The target is immunity protein 53 of a polymorphic toxin system from Bacteroidota.

Target sequence: MNWTPITFEELKIVISNGEHNMDQNLLDFWNKIKTVPKKWSEAEYGDEGNGFWVVARFKNLVVYYNDIEEGFNISEFKYEGEIQEYGAEQDELNFAIYKLVELKNYLFLS

Starting nanobody, numbered sequentially along its chain: QVQLVESGGGLVQAGGSLRLSCAASGLTLLLMTMAWFRRAPGKEREFVAAIIWVSGSTYYADSVKGRFTISRDHAKNTVSLQMNSLRPEDTAVYYCAATKSWDSGLISLEENYRYWGQGTRVTVSA

Backbone model:
Amino acid sequence: MNWTPITFEELKIVISNGEHNMDQNLLDFWNKIKTVPKKWSEAEYGDEGNGFWVVARFKNLVVYYNDIEEGFNISEFKYEGEIQEYGAEQDELNFAIYKLVELKNYLFLS
Amino acid sequence: QVQLVESGGGLVQAGGSLRLSCAASGLTLLLMTMAWFRRAPGKEREFVAAIIWVSGSTYYADSVKGRFTISRDHAKNTVSLQMNSLRPEDTAVYYCAATKSWDSGLISLEENYRYWGQGTRVTVSA
Repeated sequence: MNWTPITFEELKIVISNGEHNMDQNLLDFWNKIKTVPKKWSEAEYGDEGNGFWVVARFKNLVVYYNDIEEGFNISEFKYEGEIQEYGAEQDELNFAIYKLVELKNYLFLS
Repeated sequence: QVQLVESGGGLVQAGGSLRLSCAASGLTLLLMTMAWFRRAPGKEREFVAAIIWVSGSTYYADSVKGRFTISRDHAKNTVSLQMNSLRPEDTAVYYCAATKSWDSGLISLEENYRYWGQGTRVTVSA
């Protein structure tokens, strides 16, 4: 197996590229919810890389980078440090944040 | 854990109507696309309709456009498929499905759906 986990330095580049694609509304929201990247465990596929990098938190949701599929994904969590749902989305960071903005707007209207 | 349970299938005459429902549970469904697929005897499962939950954007297979309407009800946490002007060719087992993808190019592809109901049978008689 030739795959290796993304490094923190490589992750910073991926995050920066996503930030450059954000309009001001997305960037403002991202800046409110972003966290210092930290690896959380994930039971389905996370063992090979000692977890996936979590980069943001909004309510009971986390945004993490799936470095196997090369994309940002969103999961609920019950216990900090544990990603509950594996996601195989290949979303750039700005699209993952857009999804959360749409969710925030939906919850406001309902 | 996501659970999808279909209801509303049955026997109906051609030209008639039926309404299918899919009861969904789980907080992450708010970020999902919900869809209906169908499998006729001896055929591969095919896409029917999809709705992105949060935005309400809808998508339909050409064969059902104008006859079928997908909708969601956030209060009941359900997705429905209103099927009008039914034809014998609509006879199939109908499946409710969910995916995390919001990409319109991917939501018609069954391999991108991670969660599936057990299906409800619809029979349209001549």

All structures and binding outcomes here are computed predictions, not experimental measurements.

The binder's Thr28, in CDR1, rests against target Glu76 and hydrogen-bonds to Glu85. Does p.Thr28Ile weaken or strengthen the predicted grip? It strengthens it, and this design becomes the reference, the running best on which trials build. Ile28 contacts target Leu61, Ile74, Ser75, Glu76 and Glu85, and its backbone bonds to Glu76. Its branched hydrocarbon probably suits the nonpolar patch at Leu61 and Ile74.

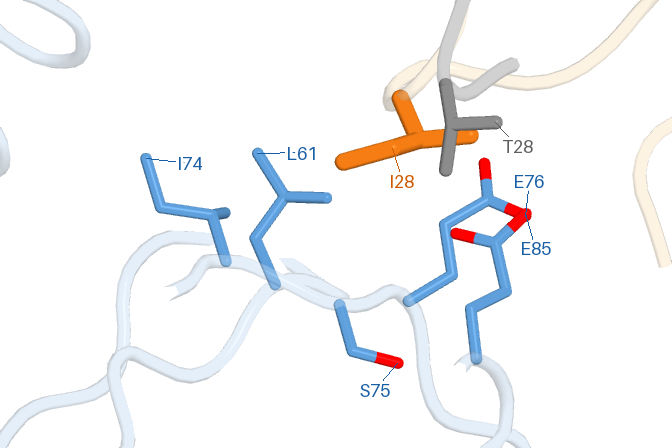
The p.Thr28Ile site, with the old side chain gray, the new one orange, and target residues including Leu61, Ile74 and Glu76 blue. Throughout, dashed lines are the polar contacts of just the one model drawn; only those that persist from model to model count as bonds in the text.

Binder Ser55 has no stable partner, while Lys100 touches target Glu89 and hydrogen-bonds with Ile74 and Lys99. Does p.Ser55Arg/p.Lys100Tyr damage the interface? No, predicted binding benefits, and both mutations are kept. Arg55 forms a salt bridge with target Glu102 and a hydrogen bond to Tyr98, while Tyr100 lies against target Gly87 and Glu89. The charge pairing plausibly helps, but this trial cannot apportion credit.

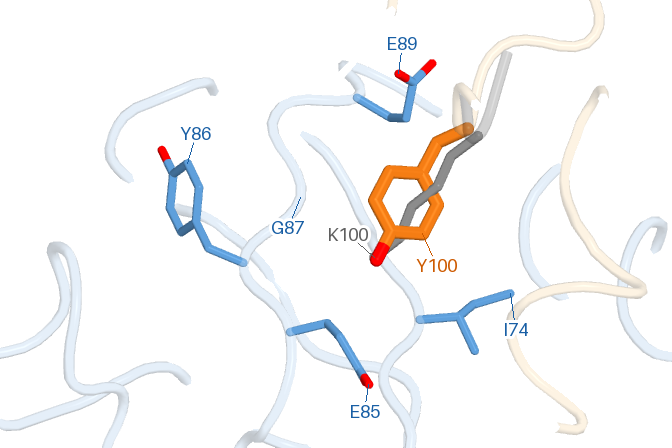
The p.Lys100Tyr mutation near target Ile74, Gly87 and Glu89.

Binder Ile28 nestles against target Leu61, Ile74, Ser75 and Glu76, and binder Ser101 grazes target Glu89. Should p.Ile28Arg/p.Ser101Thr worry us? Yes, binding is predicted to worsen greatly. Arg28 salt-bridges to target Glu76 but leaves its other partners, and Thr101 bonds through its backbone to target Glu89. Lost nonpolar packing is a likely cause, though either mutation could contribute.

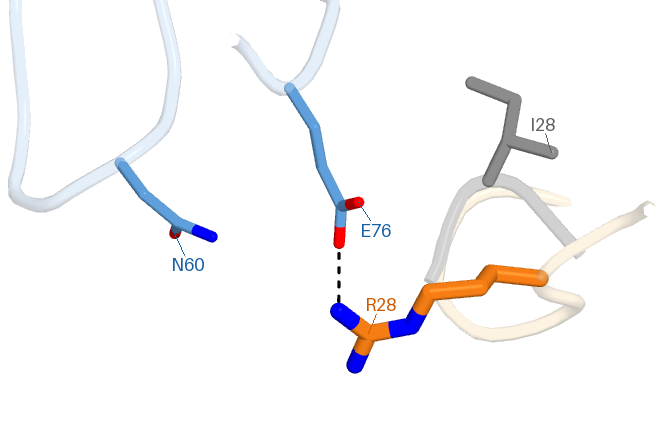
The p.Ile28Arg mutation near target Asn60 and Glu76, with the old binder laid onto the new pose.

Binder Asn112, in CDR3, makes no lasting target contact. Is predicted binding lower or higher after p.Asn112Val? Neither; it is essentially the same, and the reference stands. Valine also finds no partner, which probably explains the indifference.

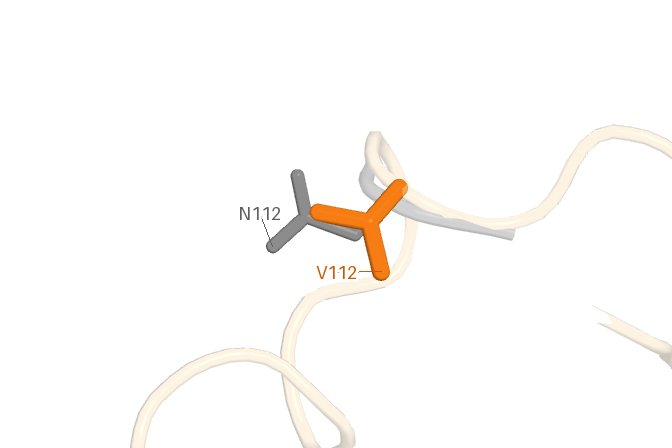
The p.Asn112Val site, with no target residue close enough to draw.

Does p.Ile28Lys, replacing the isoleucine that covers target Leu61 and Ile74, loosen or tighten the modelled grip? It loosens it sharply. Lys28 touches target Glu76 and salt-bridges to Glu85, but abandons the nonpolar patch. A charge pair apparently cannot repay that loss.

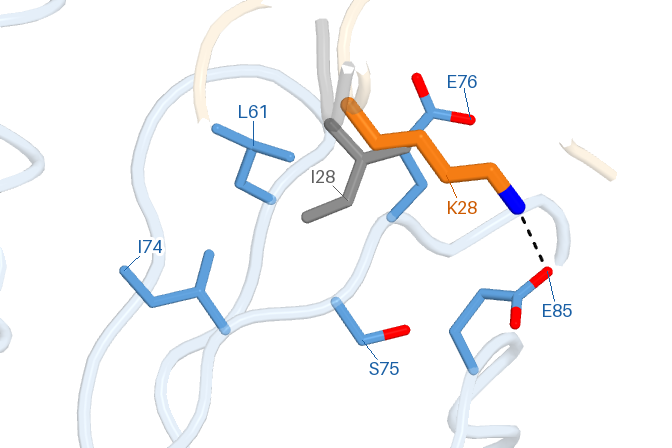
The p.Ile28Lys mutation among target Leu61, Ile74, Glu76 and Glu85.

Would p.Ile28Asn, a neutral replacement for the isoleucine on that same patch, harm the interface? Yes, predicted binding suffers. Asn28 hydrogen-bonds to target Glu76 but misses Leu61, Ile74 and Ser75. The trouble here seems to be lost packing, whether or not the replacement is charged.

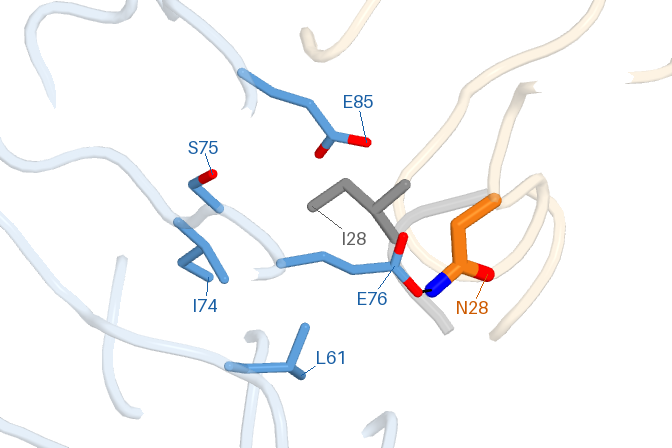
The p.Ile28Asn mutation beside target Leu61, Ile74 and Glu76.

Binder Val54, in CDR2, sits against Glu102, Leu103 and Tyr106 on a target helix. Is p.Val54Gln cause for concern? Yes, binding is predicted to be far worse. The variant has no reliable bound arrangement, so contacts cannot explain the result. Perhaps a longer, polar side chain fits poorly against the helix.

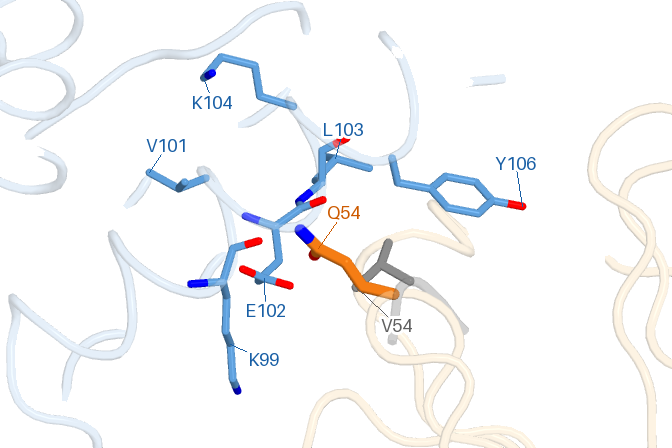
The p.Val54Gln variant laid onto the reference pose, near target Glu102, Leu103 and Tyr106.

Binder Leu27 touches target Lys59, Leu61 and Leu107, and its backbone bonds to Glu76. Does predicted binding fall or rise with p.Leu27Ile? It hardly moves, so leucine stays. Ile27 meets target Leu61, Glu76 and Leu103, apparently exchanging one adequate hydrophobic fit for another.

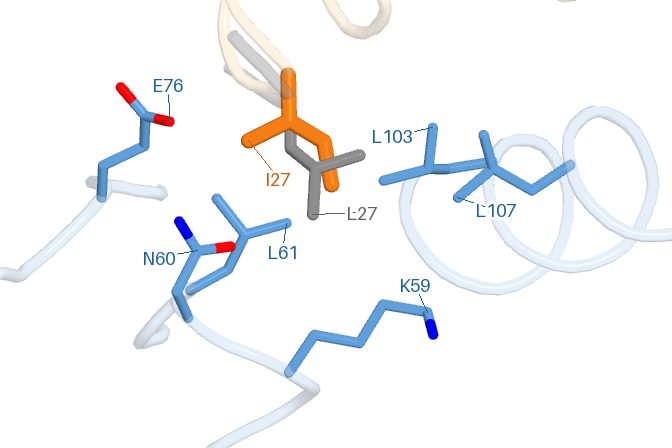
The p.Leu27Ile mutation among target Lys59, Leu61, Glu76, Leu103 and Leu107.

Binder Leu31 contacts target Ile74, Lys99, Leu100 and Leu103, while binder Arg114 salt-bridges to target Glu44 and bonds to Tyr86's backbone. Does p.Leu31Tyr/p.Arg114Lys weaken or strengthen the predicted hold? It weakens it greatly. Tyr31 lies against target Leu61, Glu76 and Leu103, and Lys114 merely brushes target Ala88. Crowding by the ring, the lost salt bridge, or both could be responsible.

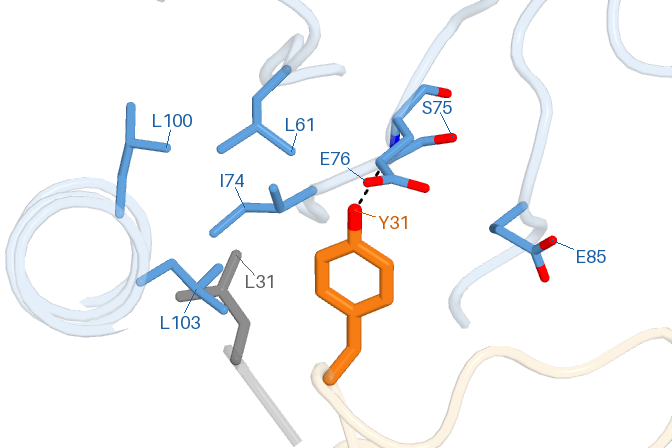
The p.Leu31Tyr mutation near target Leu61, Ile74, Glu76 and Leu103.

Does p.Leu31Ile, reshaping the side chain that meets target Ile74, Lys99, Leu100 and Leu103, damage the interface? No, predicted binding improves, and this becomes the reference. Ile31 retains target Ile74 and Leu103, and binder Tyr100 gains a hydrogen bond to Ile74's backbone. Although position 31 loses partners, its new shape may seat the binder better.

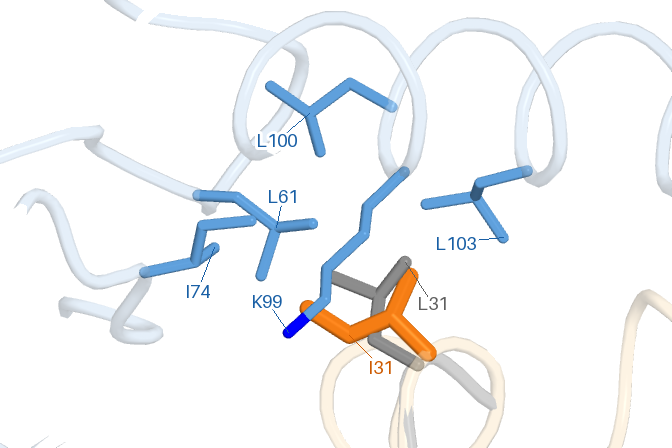
The p.Leu31Ile mutation beside target Ile74, Lys99, Leu100 and Leu103.

Binder Leu27 still leans on target Lys59, Leu61 and Leu107. Should we fear that p.Leu27Arg might wreck binding? Yes, the prediction is far worse. No dependable pose emerges to show why, but a positive charge seems ill suited to leucines and a lysine.

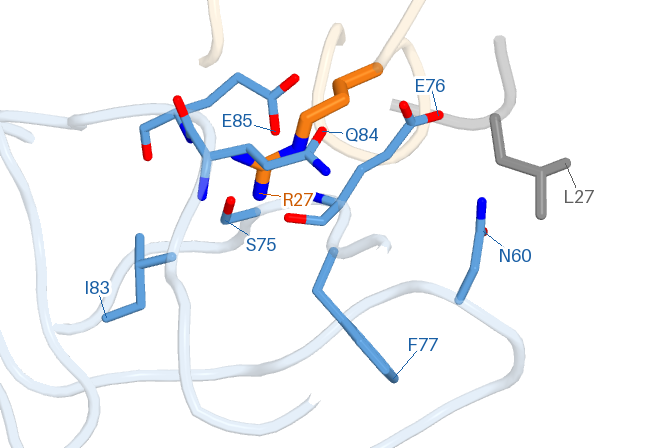
The p.Leu27Arg variant laid onto the reference pose, near target Asn60, Glu76 and Glu85.

Binder Ile28 covers the target's Leu61 and Ile74 patch, whereas binder Thr33 has no regular partner. Is predicted binding lower or higher after p.Ile28Tyr/p.Thr33Pro? Much lower. Tyr28 keeps its backbone bond to target Glu76 but packs only against Ile74. The ring may fit badly, or proline may distort CDR1; this trial cannot separate them.

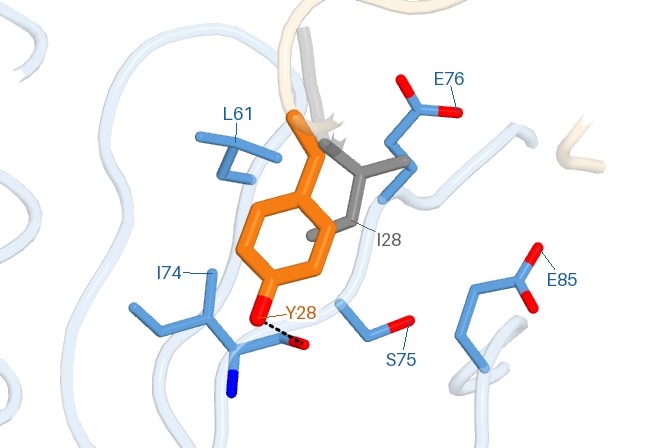
The p.Ile28Tyr mutation near target Leu61, Ile74 and Glu76.

Binder Leu30 rests on target Leu103 and Tyr106. Does p.Leu30Tyr weaken or strengthen the modelled grip? Neither appreciably, so the reference is unchanged. Tyr30 keeps both partners and reaches target Leu107, suggesting room for a ring but little reward for it.

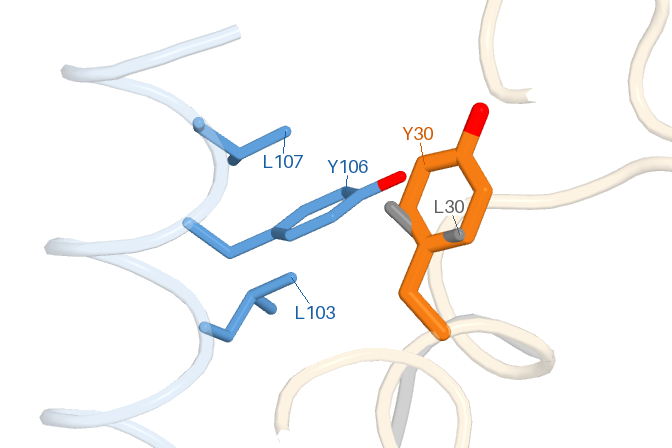
The p.Leu30Tyr mutation beside target Leu103, Tyr106 and Leu107.

With binder Leu27 against target Lys59, Leu61 and Leu107, and binder Ser101 skimming target Glu89, would p.Leu27Tyr/p.Ser101Tyr harm the interface? Yes, predicted binding suffers severely. The variant cannot be placed with confidence, so added bulk at either position is only a possible explanation.

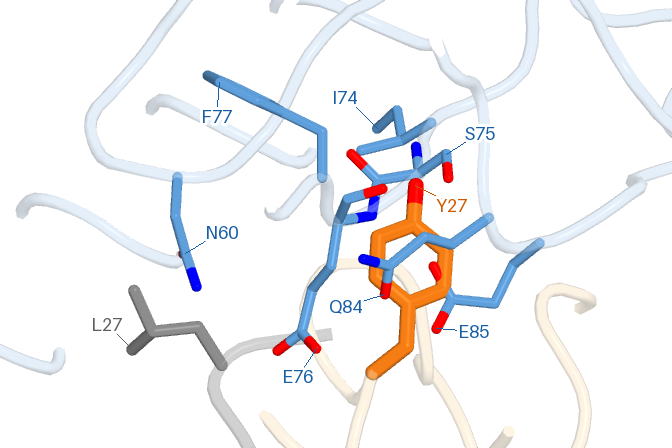
The p.Leu27Tyr mutation laid onto the reference pose, near target Asn60, Glu76 and Phe77.

Binder Arg55 pairs with target Glu102 and hydrogen-bonds to Tyr98. Is there reason to worry about p.Arg55Gly? Yes, binding is predicted to worsen. Glycine holds neither partner. This supports a real contribution from arginine's contacts, although glycine may also loosen the loop.

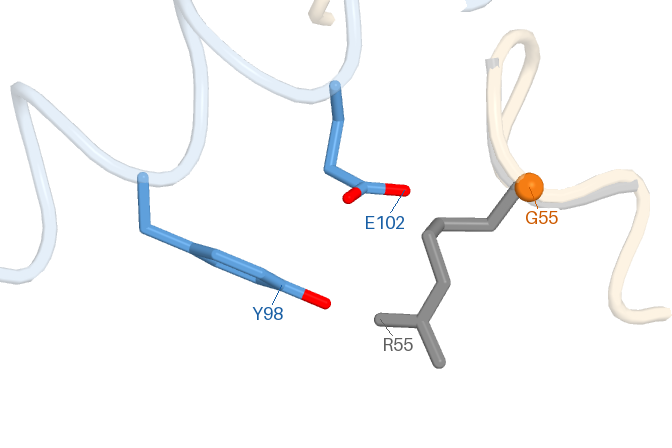
The p.Arg55Gly mutation beside target Tyr98 and Glu102.

Is predicted binding lower or higher after p.Leu30Asp replaces the leucine lying on target Leu103 and Tyr106? Far lower. Asp30 retains only Leu103. Since tyrosine is tolerated here, the likely problem is a short, charged side chain against a hydrophobic helix face.

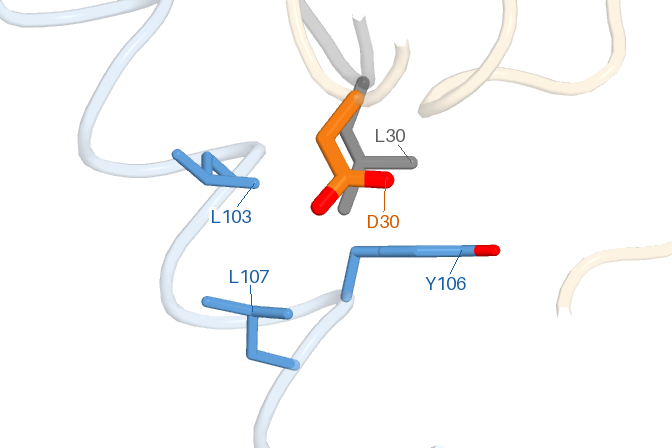
The p.Leu30Asp mutation near target Leu103, Tyr106 and Leu107.

Binder Tyr100 touches target Gly87 and Glu89 and hydrogen-bonds with Ile74 and Lys99. Does p.Tyr100Arg loosen or tighten the predicted grip? Neither; it is essentially unchanged, and tyrosine stays. Arginine reproduces those contacts, so reach and hydrogen bonding may matter more than an aromatic ring.

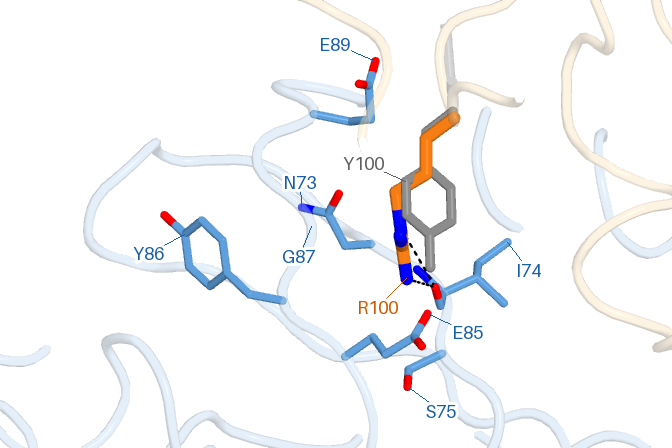
The p.Tyr100Arg mutation among target Ile74, Gly87 and Glu89.

Does p.Leu27Asn, replacing the leucine against target Lys59, Leu61 and Leu107, damage the interface? Yes, predicted binding drops steeply. There is no trustworthy pose to inspect, but asparagine is close to leucine in size, which points to polarity as the likely problem.

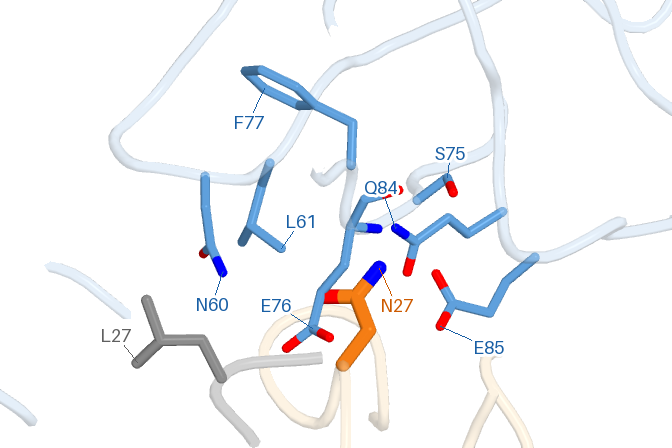
The p.Leu27Asn variant laid onto the reference pose, near target Asn60, Leu61 and Glu76.

The best design overall carries p.Thr28Ile/p.Leu31Ile/p.Ser55Arg/p.Lys100Tyr. It has a confidently modelled interface and is predicted to bind far better than the starting nanobody.

Final sequence: QVQLVESGGGLVQAGGSLRLSCAASGLILLIMTMAWFRRAPGKEREFVAAIIWVRGSTYYADSVKGRFTISRDHAKNTVSLQMNSLRPEDTAVYYCAATYSWDSGLISLEENYRYWGQGTRVTVSA

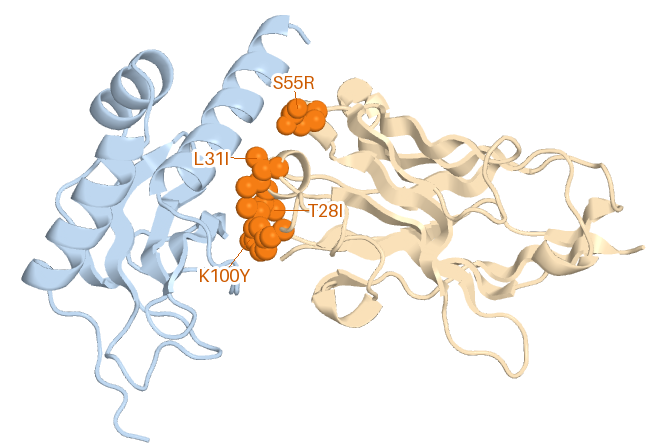
The final complex, with the target pale blue, the binder pale orange, and side chains that differ from the start as orange spheres.

Against this target, the predictions favor a hydrophobic CDR1 covering the target's Leu61, Ile74, Leu103 and Leu107. That means leucine or isoleucine at binder position 27, isoleucine at 28 and 31, and leucine or tyrosine at 30. Along the target helix, they favor compact Val54 in the binder, with Arg55 reaching target Tyr98 and Glu102. Binder position 100 accepts tyrosine or arginine, both long hydrogen-bond donors.

The binder's Trp53 and Trp102 also lie on that helix, and its Arg114 pairs with target Glu44, though none is tested alone. The predictions argue against charged or small polar side chains at binder positions 27, 28 and 30, and against glutamine at 54. Even with target glutamates within reach, they discourage trading nonpolar packing for a salt bridge.